# Minibinder variants against a transposase IS200-like domain-containing protein

The target was a transposase IS200-like domain-containing protein from Planctomycetia.

Target sequence: MPHELTFSCYSRLPLLNRDRTRQWFVDSLADARTKWPIDVWAWVIMPEHVHLLVAPRESNVDIGRFQGKVKERVARNAIRWLEIHAPERLPRITVKEGPRTRRRFWQPGGGYDRNITEVDALYASLTYIHMNPVKRGLVTLPEDWAWSSARYYAGISPAHLQMDPTLPSF

Starting binder sequence: MFKIAKIKLTLLPDGGWVEVRILLRNTDTPDPAANRILRVAIPHSGDSGEVTKEDEKTAQAAAEKVARRLNAR

Computed backbone of the complex, before any changes:
Amino acid sequence: MPHELTFSCYSRLPLLNRDRTRQWFVDSLADARTKWPIDVWAWVIMPEHVHLLVAPRESNVDIGRFQGKVKERVARNAIRWLEIHAPERLPRITVKEGPRTRRRFWQPGGGYDRNITEVDALYASLTYIHMNPVKRGLVTLPEDWAWSSARYYAGISPAHLQMDPTLPSF
Amino acid sequence: MFKIAKIKLTLLPDGGWVEVRILLRNTDTPDPAANRILRVAIPHSGDSGEVTKEDEKTAQAAAEKVARRLNAR
Repeated sequence: MPHELTFSCYSRLPLLNRDRTRQWFVDSLADARTKWPIDVWAWVIMPEHVHLLVAPRESNVDIGRFQGKVKERVARNAIRWLEIHAPERLPRITVKEGPRTRRRFWQPGGGYDRNITEVDALYASLTYIHMNPVKRGLVTLPEDWAWSSARYYAGISPAHLQMDPTLPSF
Repeated sequence: MFKIAKIKLTLLPDGGWVEVRILLRNTDTPDPAANRILRVAIPHSGDSGEVTKEDEKTAQAAAEKVARRLNAR
């Protein structure tokens, strides 16, 4: 069953609006897809959130754990980088929880997870994902946004992420 | 070499864009697993709720651009 996933930066801060962080996300996603039997059919990195369209190759795949591993690596790298190079930016992601303080890159919780049962809904999800940067006014064509799978579907190289050519078609 | 075998146009729900789905056949083999399926979006021409002849013309040009891009690799 394919899943459309959405997860956001803490407090909708534009924490993904730097190529360094976008690359950490792509690297984390690339690594996770080698460890879980999950096909990646679409992705987009927006300044404040990510959309994915993924399909497990097996019936017992834990999508939540997969998503958690992708998110964890990005958060660790980003917070470590800020601690070293820009500690003055840490207060915006520092949260007081009783007597403790925590740093949060991502909004708490699992985010949005929608199972897709119909092929037409699958194609609509893929298009929705790729149109996100256009509708936000970041680019005029989906394939002009370097940080999405739209480039793969437009035949543009090089690719940031190796894609799975298993999307149901015609 | 890849050649355009089929193009399908779908007006997107917002009415402003058309999805162009492109089947590219690999002429070096009859194996359908060697084909490519590419997808691009083009701006919808006009105000109607239907794909127009201008959309078809723009889609053909976009598909040819994509095919040239693949064949240059």

All structures and binding outcomes described here were computed, and none was measured.

## p.Arg69Ile

Arg69, in the binder's helix, hydrogen-bonded to the backbone of target Ala154 and lay against Gly155 and Ile156. The isoleucine variant was predicted to bind far more weakly. It could not be placed reliably, possibly because isoleucine lacks arginine's reach and hydrogen-bond donors.

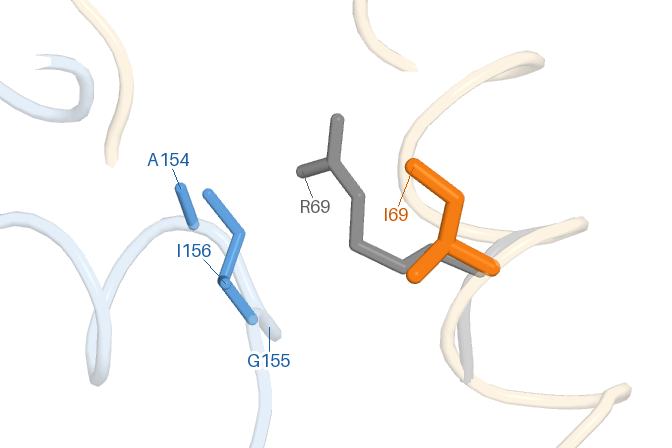
p.Arg69Ile overlaid on the parent pose, with the old side chain gray, the new one orange, and target Ala154, Gly155 and Ile156 blue. Each close-up shows one of several predicted models, with close polar atoms joined by dashes; a bond that most other predictions lack is treated as absent in the text.

## p.Leu12Ser

Binder loop residue Leu12 rested on target Thr127. Serine here was disfavored by the calculation. No dependable binding mode emerged, and the small polar side chain probably could not replace leucine's nonpolar contact.

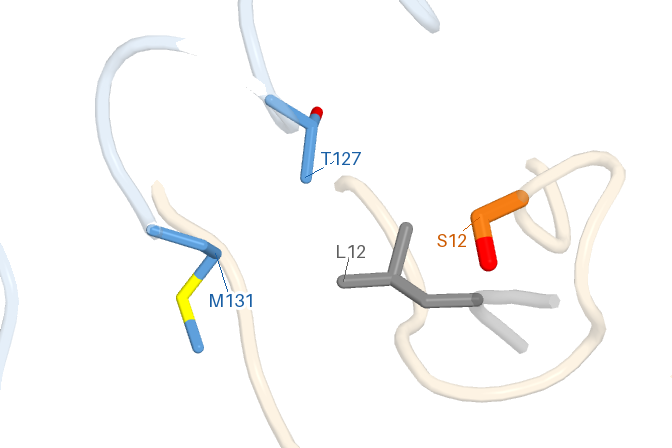
p.Leu12Ser beside target Thr127 and Met131.

## p.Leu12Lys

The same leucine, in contact with target Thr127, was next changed to lysine. This was predicted to be highly damaging. The binder's position was again uncertain; together, the two variants suggested that this site prefers a nonpolar residue to a polar or positive one.

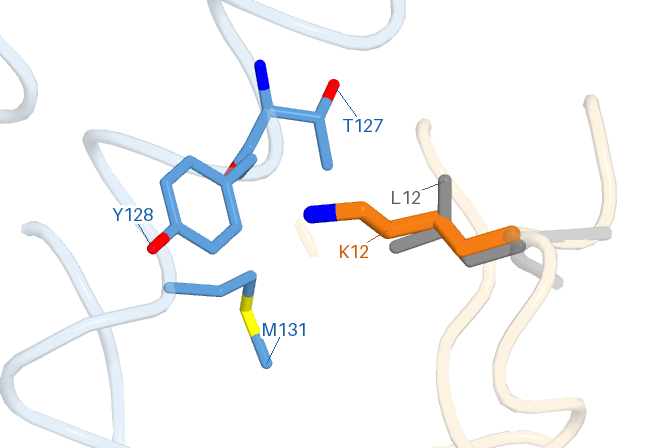
p.Leu12Lys overlaid on the parent pose near target Thr127, Tyr128 and Met131.

## p.Arg73Gln

The binder's last residue, Arg73, hydrogen-bonded to target Ser157. The glutamine variant was expected to be a stronger binder and became the parent sequence. Gln73 kept that bond and added one to the backbone of target Gly155, which its shorter side chain may have been better placed to reach. Elsewhere, binder Arg21 gained a hydrogen bond to target Tyr123.

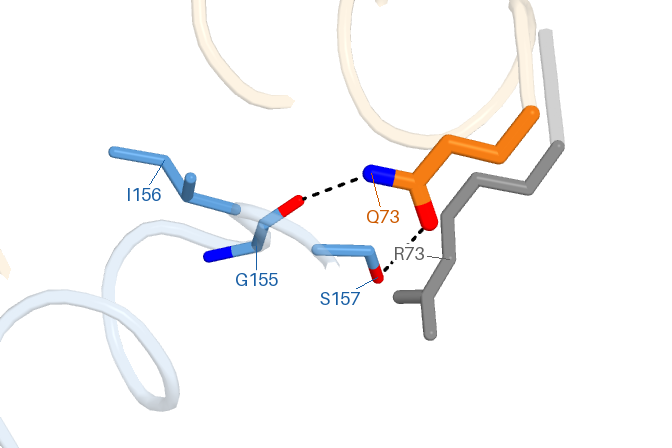
p.Arg73Gln with target Gly155, Ile156 and Ser157.

## p.Leu38Tyr

Leu38, on the binder's third strand, contacted target Tyr153 and Gly155. Tyrosine was predicted to destabilize the complex greatly. No reliable arrangement was found, perhaps because the ring was too bulky where this strand met the target backbone.

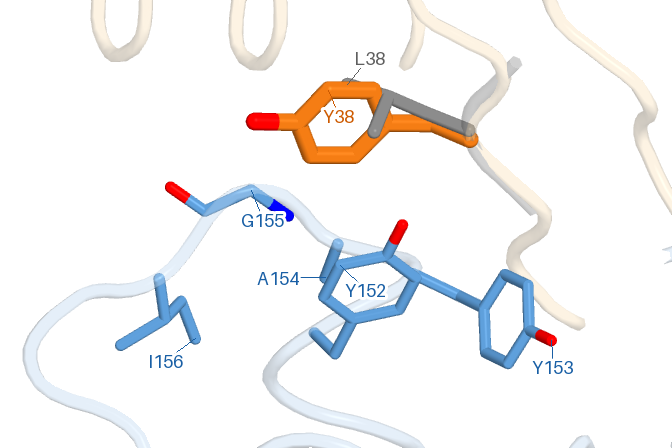
p.Leu38Tyr overlaid on the parent pose beside target Tyr152 through Ile156.

## p.Trp17Asp

Trp17, on the binder's second strand, lay against target Met131, Val134 and Leu141. The calculation strongly disfavored aspartate. The complex was poorly defined, probably because a small charged group could not cover this hydrophobic patch.

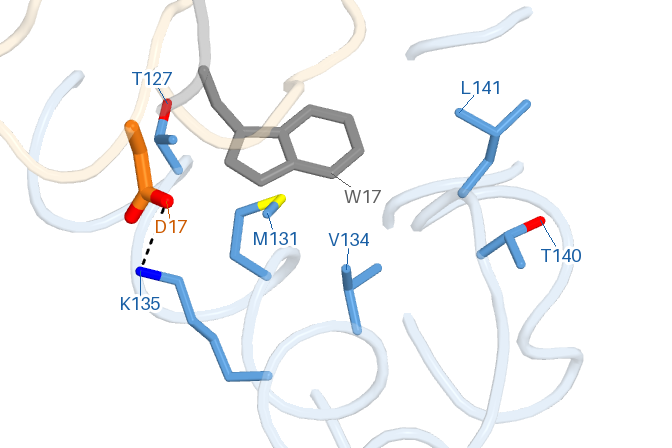
p.Trp17Asp among target residues including Met131, Val134 and Leu141.

## p.Glu19Lys

On the same strand, binder Glu19 hydrogen-bonded to target Thr127. With lysine, the design was expected to be a much weaker binder. It had no trustworthy placement, and a positive charge may have fitted poorly near the binder's own Arg21 and Arg39.

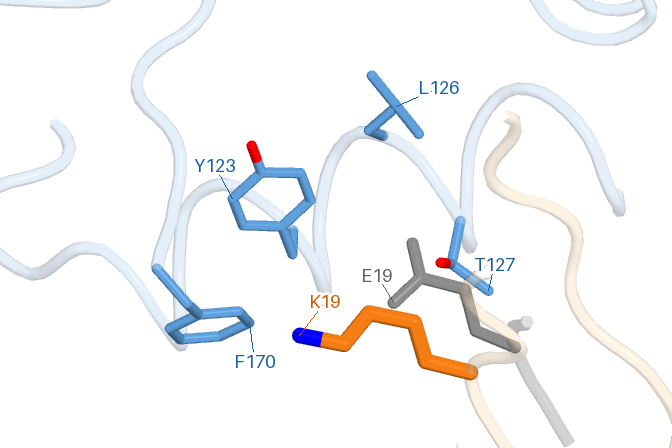
p.Glu19Lys with target Tyr123, Leu126, Thr127 and Phe170.

## p.Lys6Ile

Lys6, on the binder's first strand, leaned on target Phe170. The change to isoleucine was predicted to be severely damaging. No reliable structure was available to explain this, although a branched side chain may follow the ring less easily than flexible lysine.

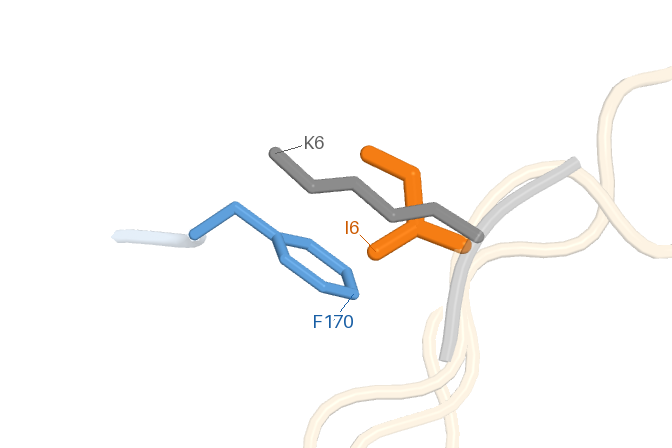
p.Lys6Ile overlaid on the parent pose next to target Phe170.

## p.Arg36Glu

Arg36, on the binder's third strand, only grazed target Tyr152 and Gly155. The glutamate variant was predicted to bind far more weakly. Its placement was uncertain, and the slight original contacts did not explain the loss; charge reversal was a possible cause.

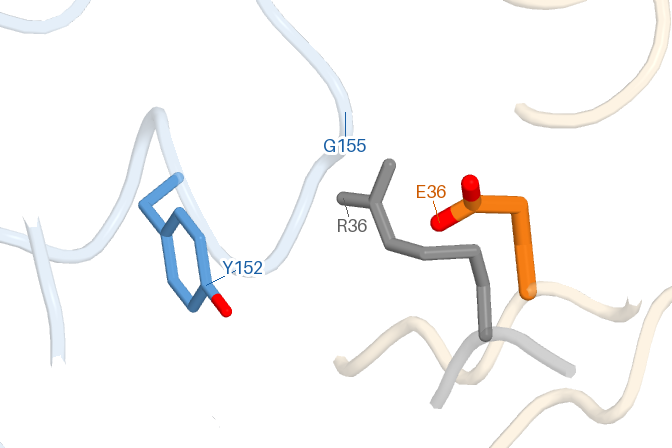
p.Arg36Glu near target Tyr152 and Gly155.

## p.Ile37Gln

Neighboring binder residue Ile37 touched target Ser169 and Phe170. Glutamine was predicted to be tolerated, with no clear gain, and was not kept. It hydrogen-bonded to the backbone of target Leu167 and Pro168, and binder Lys6 and Arg36 also gained bonds to the target backbone. These gains may have been offset as binder Arg21 lost its bond to target Tyr123 and binder Arg39 lost packing against Tyr123 and Leu167.

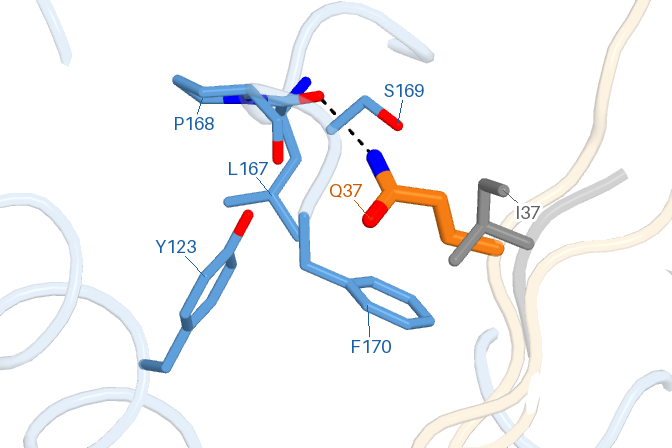
p.Ile37Gln with target Tyr123 and Leu167 through Phe170.

## p.Lys8Ile

Lys8, on the binder's first strand, sat against target Phe170. Isoleucine was predicted to destabilize the complex. It still touched Phe170, so the contacts did not account for the result.

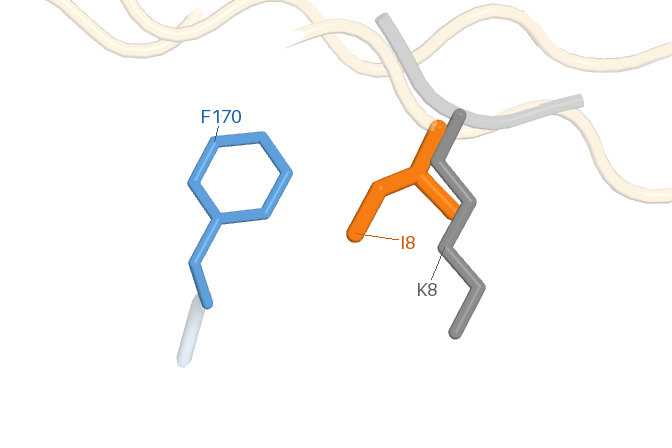
p.Lys8Ile beside target Phe170.

## p.Leu38Gly

Glycine replaced binder Leu38, removing the side chain that met target Tyr153 and Gly155. This variant was predicted to bind far more tightly and became the parent sequence.

Gly38 only brushed Tyr153, but contacts shifted elsewhere. Binder Lys6 gained a hydrogen bond to the backbone of target Phe170, binder Arg21 traded its bond to target Tyr123 for a salt bridge with Asp120, and binder Ile37 exchanged target Ser169 for Tyr123. Binder Glu19 lost its bond to target Thr127. Given the tyrosine result, removing bulk probably let the binder settle more favorably.

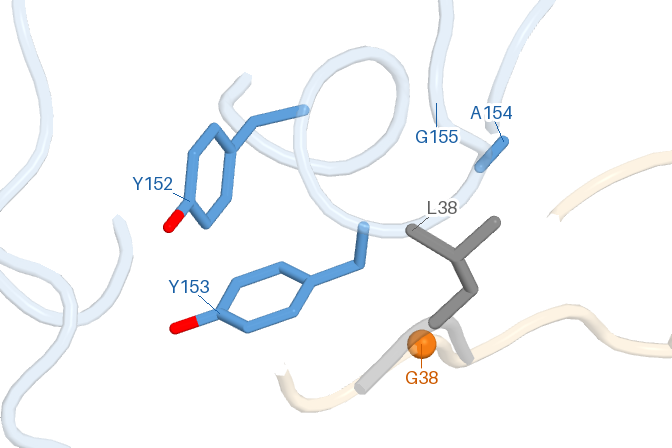
p.Leu38Gly alongside target Tyr152 through Gly155.

## p.Val66Leu

Val66, in the binder's helix, contacted target Ala154. The leucine variant was expected to be a weaker binder. Leu66 kept the contact and binder Glu19 regained its bond to target Thr127, but binder Leu70 came away from target Gly155. The longer side chain may have nudged the helix outward.

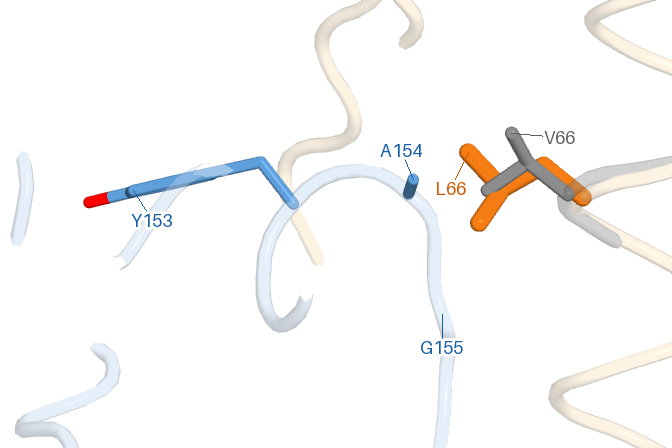
p.Val66Leu with target Tyr153, Ala154 and Gly155.

## p.Val66Tyr

The same valine, resting on target Ala154, was changed to tyrosine. The calculation heavily disfavored this variant. Tyr66 touched Ala154 and hydrogen-bonded to the backbone of target Tyr153. Among other shifts, however, binder Asp14 lost its salt bridge with target Lys135, and binder Trp17 lost contact with target Met131. As with leucine, added bulk seemed to disturb the wider fit.

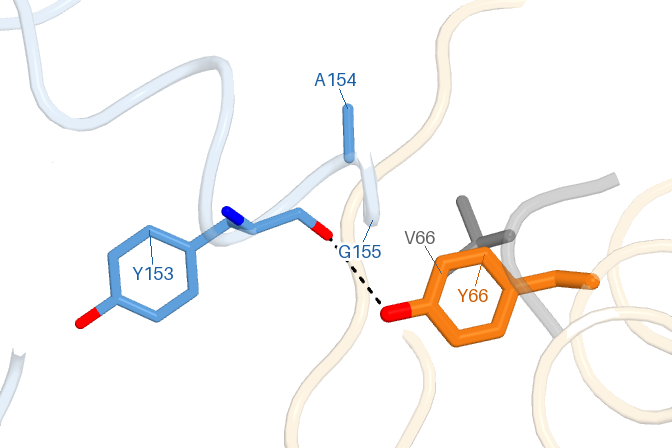
p.Val66Tyr near target Tyr153, Ala154 and Gly155.

## p.Arg39Val

Arg39, on the binder's third strand, lay against target Tyr123, Leu126 and Tyr153, hydrogen-bonded to Thr127 and His130, and shared a backbone hydrogen bond with Tyr153. Valine was predicted to be advantageous and entered the parent sequence.

Val39 kept the packing and backbone bond without the side-chain bonds. Binder Glu19 now bonded to target Thr127, while binder Ile37 lost contact with target Phe170. A compact, strand-favoring residue probably suited this largely hydrophobic site better than a charged one.

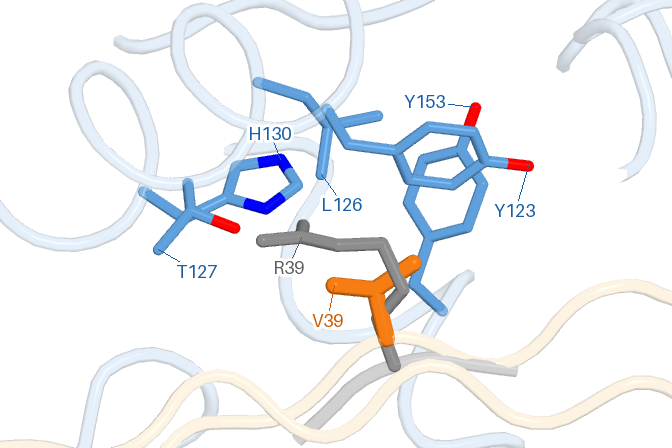
p.Arg39Val among target Tyr123, Leu126, Thr127, His130 and Tyr153.

## p.Lys8Met

In this parent sequence, binder Lys8 touched target Phe170 and formed a salt bridge with Asp120. Methionine was predicted to be roughly neutral and was not adopted. It kept the ring contact but lost the salt bridge. Compared with isoleucine, tested in an earlier parent, this suggested that a long unbranched shape mattered more than charge.

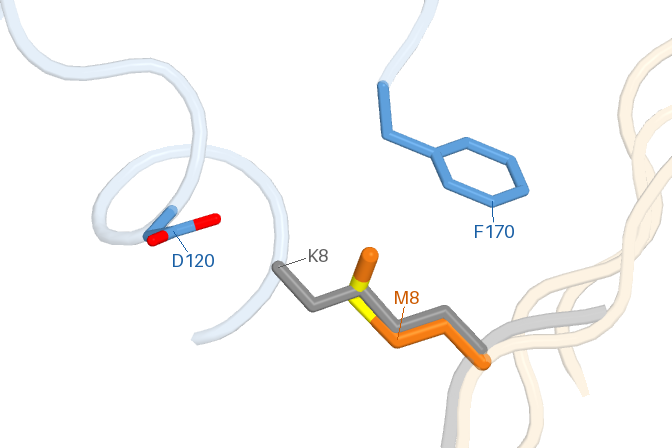
p.Lys8Met with target Asp120 and Phe170.

## p.Glu19Val

Binder Glu19 both hydrogen-bonded to and rested against target Thr127. The valine variant was predicted to bind about as tightly, and the parent sequence was retained. Val19 preserved only the packing, so the hydrogen bond appeared dispensable. Lysine's earlier penalty more likely reflected its positive charge or length.

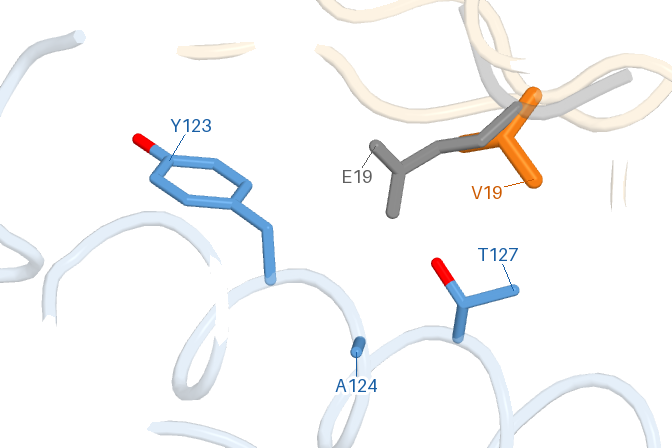
p.Glu19Val beside target Tyr123, Ala124 and Thr127.

## Design with p.Leu38Gly, p.Arg39Val and p.Arg73Gln

The best design carried these three changes and was expected to be a much stronger binder than the starting sequence, with a confidently modelled interface.

Final binder sequence: MFKIAKIKLTLLPDGGWVEVRILLRNTDTPDPAANRIGVVAIPHSGDSGEVTKEDEKTAQAAAEKVARRLNAQ

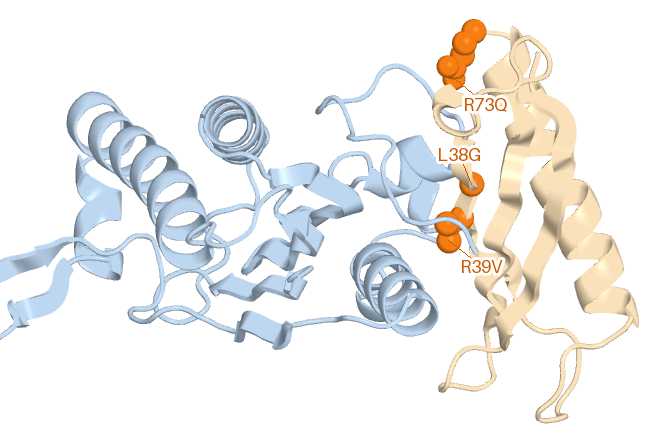
The final complex, with the target pale blue, the binder pale orange and side chains that differ from the start as orange spheres.

The predictions favored a binder whose third strand bonded to the backbone of target Tyr153, with glycine at position 38 and a compact hydrophobic residue at 39. They also favored binder Trp17 over the target's Met131, Val134 and Leu141 patch, binder Leu12 against target Thr127, and long, flexible side chains at binder positions 6 and 8 beside target Phe170. Along target Ala154 to Ser157, the preferred binder residues were a small Val66 and the hydrogen-bonding Arg69 and Gln73.

Methionine at binder position 8, valine at 19 and glutamine at 37 were predicted to be tolerated. The calculations argued against added bulk at 38 or 66, polar or charged replacements at 12 or 17, isoleucine at 6, 8 or 69, and charge reversal at 19 or 36.